Q: What is the starting design, and how does it sit on its target?
It is a 67-residue minibinder with the sequence: SLSDEEKEAILKELYRIYDRYFDRELERYARKGPISPELLRRYYAVKENMIKDIYDDVIDDLDDDDD
The target is a bacterial thioredoxin-like fold domain-containing protein: MSAIKAEVLGTGCKKCQQLEANVKAALTNLDLEGDVFHTTDPMQIAERGVMKTPALVINDQVVTQGKVLSAQEIQPYLKA

Backbone model:
């Protein structure tokens, strides 16, 4: 039973902060264990195949980019 | 509060700072080895997008602090 690995990719701007908070809220809503990381290095972001920030990566899969998903929108990705 | 000219000057300086930051970061990665044309194109897209996000945050802050 591996912990969820979530990564927020972006500058730490308001959108990135909101997305990070929404991921944490989604984990709490589902009573799941998870680590939430924030990656700001632009080359690492580009290497992940991302072109738009903020982006969300869950278990090494890019699930969105250029959007701030709500906690409810994030929850389905945490159950896979 | 800041005039329109002062706000514009702040935004221009922010662009200059971040533009140089992204160029220097690219130089550091290029010293480690070749960067594929595809990765380079993605890097510039990320740079433009991240600068735009910073701009939007700062514009909002400057407009809110106009009082």

A: The binder's second helix runs along the site. Its Leu39, Tyr43, Val46 and Met50 cover a largely nonpolar patch around the target's Pro42, Met43, Ile45 and Ala46, helped by Phe22 and Tyr29 from the first helix. Further along, binder aspartates pair with the target's Lys14 and Lys15. All structures and binding outcomes here are computed, not measured.

Q: Binder Tyr29 touches target Asp41 and Met43, hydrogen-bonding to the former, while binder Leu39 rests on target Met43, Ala46 and Glu47. Is predicted binding preserved, improved or reduced following p.Tyr29Met/p.Leu39His?

A: Greatly reduced, and the binder can no longer be placed reliably. Losing the tyrosine ring or putting polar histidine on a nonpolar patch could each be responsible.

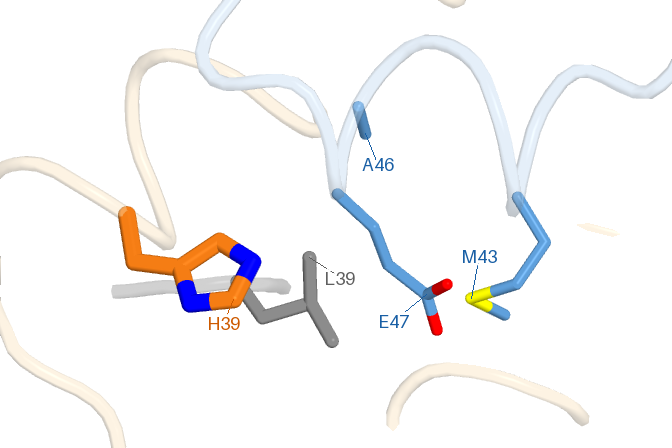
The p.Leu39His mutation beside target Met43, Ala46 and Glu47, with the old side chain gray, the new one orange and target residues blue. Each close-up shows one of several predicted models, with close polar atoms joined by dashes; the text goes by what most predictions agree on, which may be fewer bonds.

Q: Binder Tyr43 lies against target Pro42 and Met43, and binder Asp66 has no lasting contact. Does p.Tyr43Phe/p.Asp66Leu push predicted affinity up or down?

A: Up, making this the baseline. Phe43 keeps the same partners, and Leu66 stays off the target. Shedding a hydroxyl may suit this greasy surface, though the mutations are not tested separately.

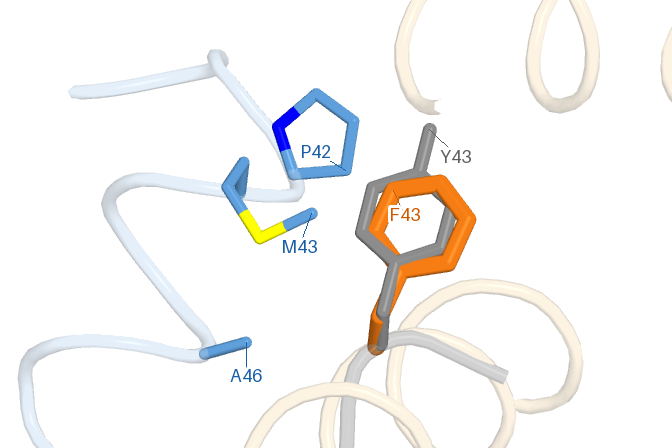
The p.Tyr43Phe mutation with target Pro42, Met43 and Ala46.

Q: Binder Tyr29 now leans on target Met43, and binder Phe43 on target Pro42 and Met43. Is p.Tyr29Ile/p.Phe43His worth pursuing for binding?

A: No, it is predicted to bind far worse, with no dependable docked arrangement. Both large rings beside target Met43 give way to smaller side chains, which plausibly undermines that patch.

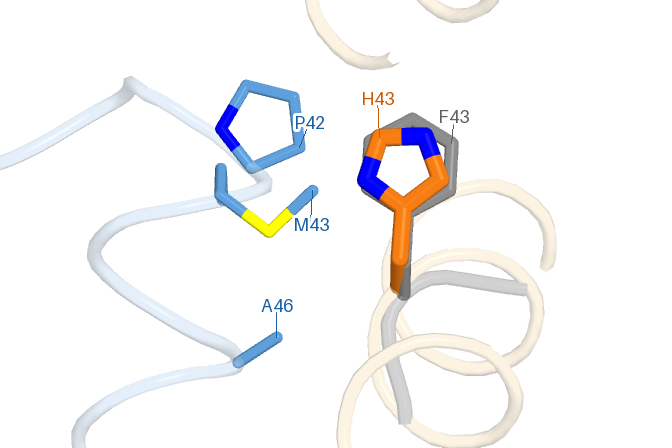
The p.Phe43His mutation with target Pro42, Met43 and Ala46.

Q: Binder Tyr29 and Leu39 both touch target Met43, with the leucine also reaching Ala46 and Glu47. Is modelled binding enhanced by p.Tyr29Arg/p.Leu39Met?

A: No, it is essentially unaltered, so the baseline stands. Binder Arg29 still lies on target Met43 and adds a salt bridge to Glu47, while binder Met39 keeps leucine's partners. Long, flexible side chains seem able to cover this surface, but the new charge pair brings no evident net gain.

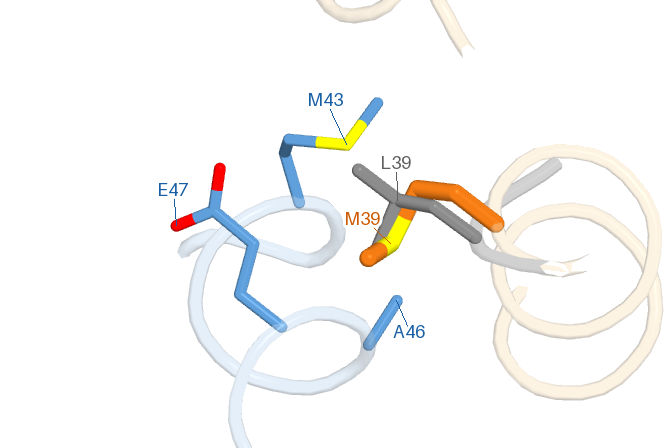
The p.Leu39Met mutation with target Met43, Ala46 and Glu47.

Q: Binder Arg42 hydrogen-bonds to the backbone of target Ala46 and lies along Ala46, Gly49 and Met51. Binder Ala45 also touches that methionine. Is p.Arg42Asp/p.Ala45Phe a stronger predicted binder than the baseline?

A: No, weaker. Both new residues touch only target Met51. Aspartate is short and cannot donate that hydrogen bond, so lost coverage is a likely cause, although the bulky phenylalanine may contribute.

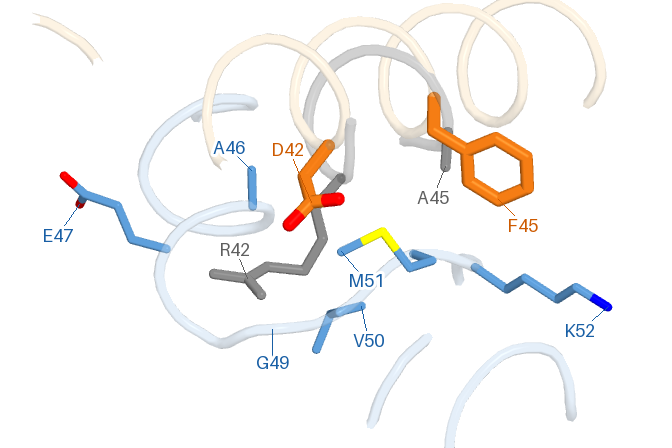
The p.Arg42Asp/p.Ala45Phe mutations beside target Ala46, Glu47 and Gly49 through Lys52.

Q: Binder Glu25 sits near the like-charged target Asp41. Binder Asp57 touches target Cys13 and Lys14, bonding to the lysine's backbone. Does p.Glu25Asp/p.Asp57Gln preserve, improve or reduce computed binding?

A: It preserves it, and is not kept. Binder Asp25 gains contact with target Pro42 and a hydrogen bond to the Met43 backbone, yet remains near Asp41. Binder Gln57 keeps the aspartate's contacts, suggesting they need no negative charge.

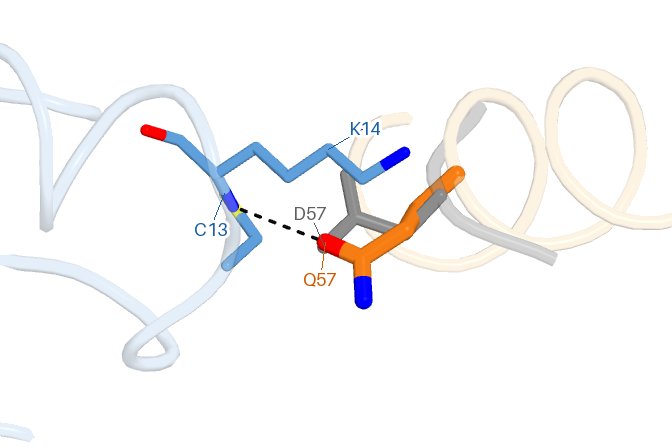
The p.Asp57Gln mutation with target Cys13 and Lys14.

Q: Binder Asp61 forms a salt bridge with target Lys14. I'd welcome your opinion on whether p.Asp61Glu moves predicted affinity up or down.

A: Neither direction, it seems, so Asp61 stays. Glutamate makes the same bridge, the flexible lysine presumably accommodating its extra length.

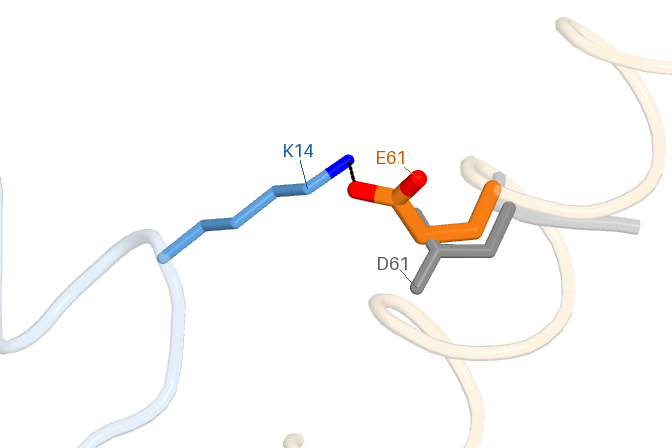
The p.Asp61Glu mutation with target Lys14.

Q: Binder Asn49 bonds to the backbone of target Met51 and touches Lys52, while binder Ile54 rests on target Thr11. Is p.Asn49Gln/p.Ile54Met worth pursuing?

A: No, its predicted binding is worse. Binder Gln49 touches target Lys52 and Thr53 without hydrogen bonding, and binder Met54 drifts off the target. Binder Asp53 also loses its bond to target Thr53. The longer side chains may fit poorly along these loops, but either could be at fault.

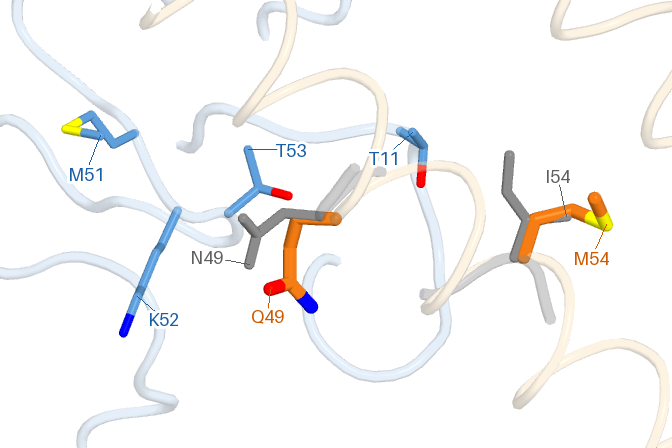
The p.Asn49Gln/p.Ile54Met mutations with target Thr11, Met51, Lys52 and Thr53.

Q: Take that same Asn49, beside target Met51 and Lys52. Does p.Asn49Ser alone enhance predicted binding?

A: Yes, it does, and this becomes the baseline. Binder Ser49 still touches target Lys52 and hydrogen-bonds to both the backbone and side chain of Thr53, which binder Met50 now touches too. Asparagine makes those bonds in some designs, so serine's advantage may lie in making them with less bulk.

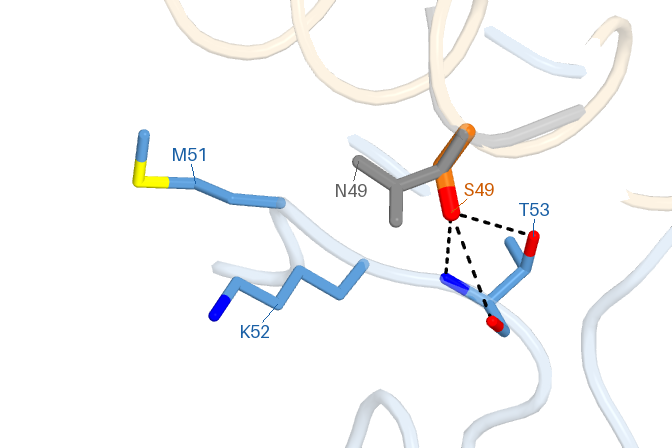
The p.Asn49Ser mutation with target Met51, Lys52 and Thr53.

Q: Neither Gly33, in the binder's loop, nor Lys52, in its second helix, steadily touches the target. Is p.Gly33Asn/p.Lys52Arg predicted to bind more strongly than the baseline?

A: Yes, more strongly, and both mutations are carried forward. Neither new residue engages the target, and binder Arg28 loses a salt bridge to target Asp41. The contacts do not explain the gain.

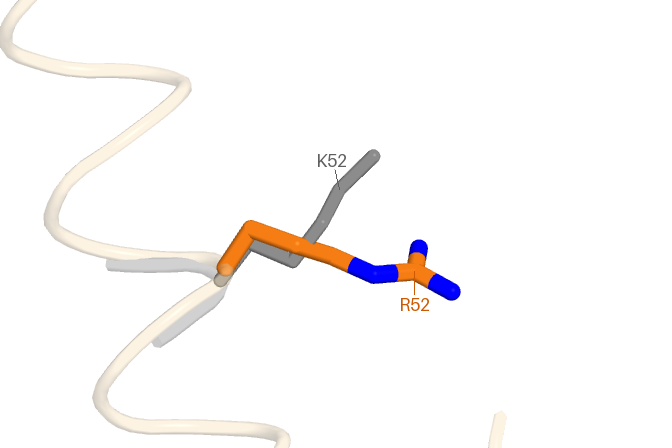
The binder's p.Lys52Arg mutation, with no target residue near enough to draw.

Q: Binder Glu25 now touches target Pro42 while remaining near Asp41, and binder Phe43 covers target Pro42 and Met43. Is predicted binding preserved, improved or reduced after p.Glu25Asn/p.Phe43Val?

A: Reduced. Binder Asn25 keeps the proline contact and removes the like-charge pairing, but binder Val43 leaves the proline, touching target Met43 and Ala46. Losing the ring probably outweighs any electrostatic relief, though this pair cannot establish that.

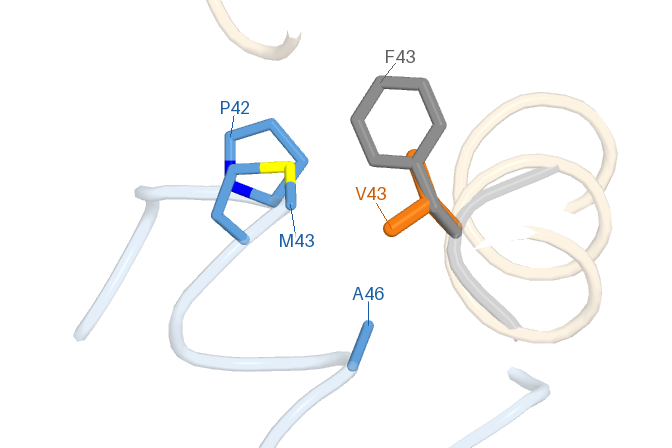
The p.Phe43Val mutation with target Pro42, Met43 and Ala46.

Q: Binder Arg42 spans target Ala46, Gly49 and Met51 and bonds to the alanine's backbone. Binder Asp60 pairs with target Lys14. Which way does p.Arg42His/p.Asp60Glu push expected affinity?

A: Neither way appreciably, leaving the baseline in place. Binder Glu60 keeps the salt bridge, and His42 covers the same surface without the hydrogen bond. Set beside the aspartate design, this suggests that coverage matters more than the bond.

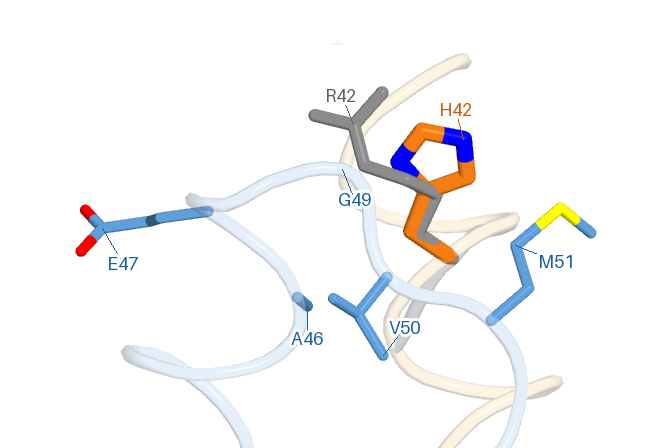
The p.Arg42His mutation beside target Ala46, Glu47, Gly49, Val50 and Met51.

Q: Binder Phe22 sits on target Pro42, and binder Leu39 on target Met43, Ala46 and Glu47. Is p.Phe22Asn/p.Leu39Phe worth pursuing for binding?

A: No, it is predicted to bind much worse. Binder Asn22 only grazes target Pro42, and binder Tyr21 and Glu25 lose hold of it. Binder Phe39 keeps leucine's partners, but neighbouring Arg42 no longer rests against target Ala46. Uncovering the proline is a plausible cause, as is crowding by the new ring.

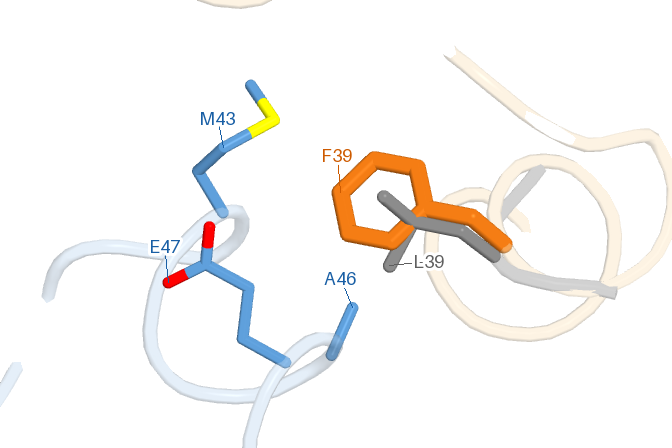
The p.Leu39Phe mutation with target Met43, Ala46 and Glu47.

Q: Binder Asp4, early in the first helix, has no persistent target contact. Is computed binding enhanced by p.Asp4Glu?

A: No, it is virtually the same, and Asp4 stays. Glutamate keeps the charge and likewise stays clear of the target.

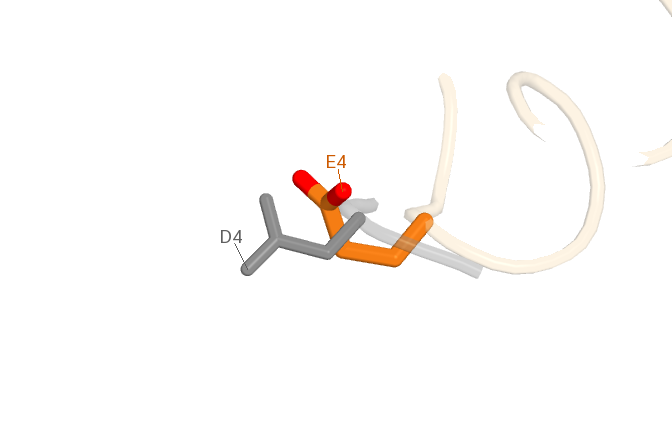
The p.Asp4Glu mutation, with no target residue close enough to show.

Q: Binder Arg20, in the same helix, also makes no steady contact. Is p.Arg20Gly a stronger predicted binder than the baseline?

A: No, equivalent, and it is not adopted. Gly20 is also out of contact. Glycine generally destabilizes helices, but no cost shows in the modelled binding.

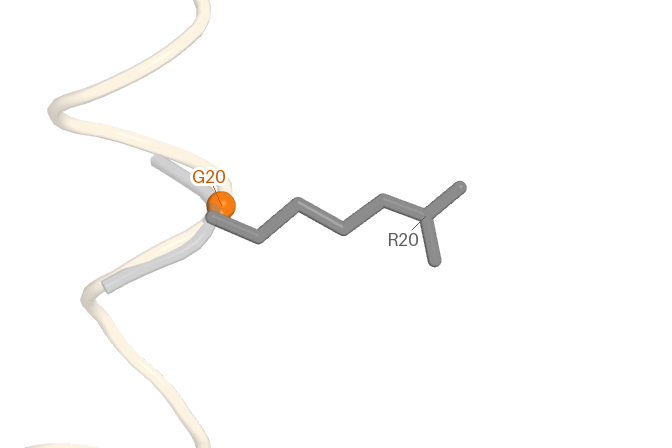
The p.Arg20Gly mutation, with no target residue within drawing range.

Q: Binder Phe43 lies on target Pro42 and Met43. Is predicted binding preserved, improved or reduced following p.Phe43Trp?

A: Reduced. Tryptophan touches the same residues, but binder Glu25 loses target Pro42, and binder Met50 trades target Gly10 for Ile45. The larger ring appears to disturb the surrounding fit.

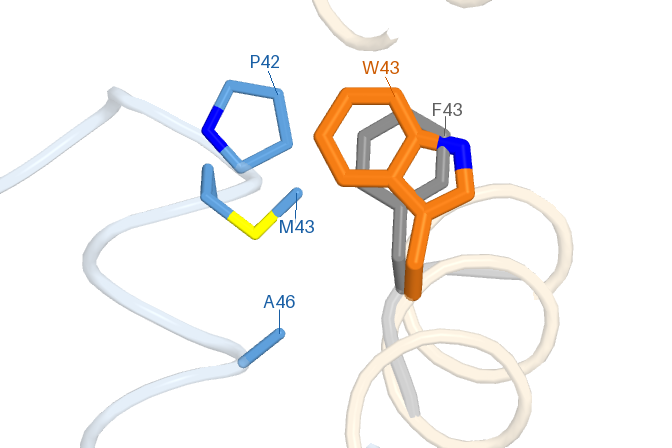
The p.Phe43Trp mutation with target Pro42, Met43 and Ala46.

Q: Which design comes out best overall?

A: The one carrying p.Gly33Asn/p.Tyr43Phe/p.Asn49Ser/p.Lys52Arg/p.Asp66Leu. It is predicted to bind far better than the start, with a confidently modelled interface.
Its sequence is: SLSDEEKEAILKELYRIYDRYFDRELERYARKNPISPELLRRFYAVKESMIRDIYDDVIDDLDDDLD

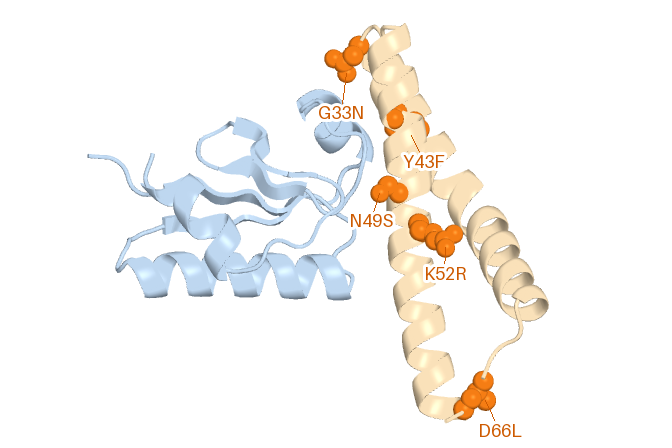
The final complex, with the target pale blue, the binder pale orange and side chains that differ from the start as orange spheres.

Q: What does this target want from a binder?

A: The predictions favor snug nonpolar cover around target Pro42, Met43 and Ala46. On the binder, that means phenylalanine at 22 and 43, leucine or methionine at 39, and tyrosine or arginine at 29. Binder Val46 and Met50 complete this core, though neither is varied. Binder position 42 suits arginine or histidine, which reach across to target Met51, and position 49 suits a small serine bonding to target Thr53. Acidic binder residues at 53, 56, 60 and 61 meet target Lys14 and Lys15, with aspartate or glutamate serving at the last two.

The predictions argue against tryptophan at binder position 43. They also caution against histidine or valine there, histidine or phenylalanine at 39, methionine or isoleucine at 29, asparagine at 22, aspartate at 42 and glutamine at 49, although each of these appears only alongside another mutation and may not be to blame.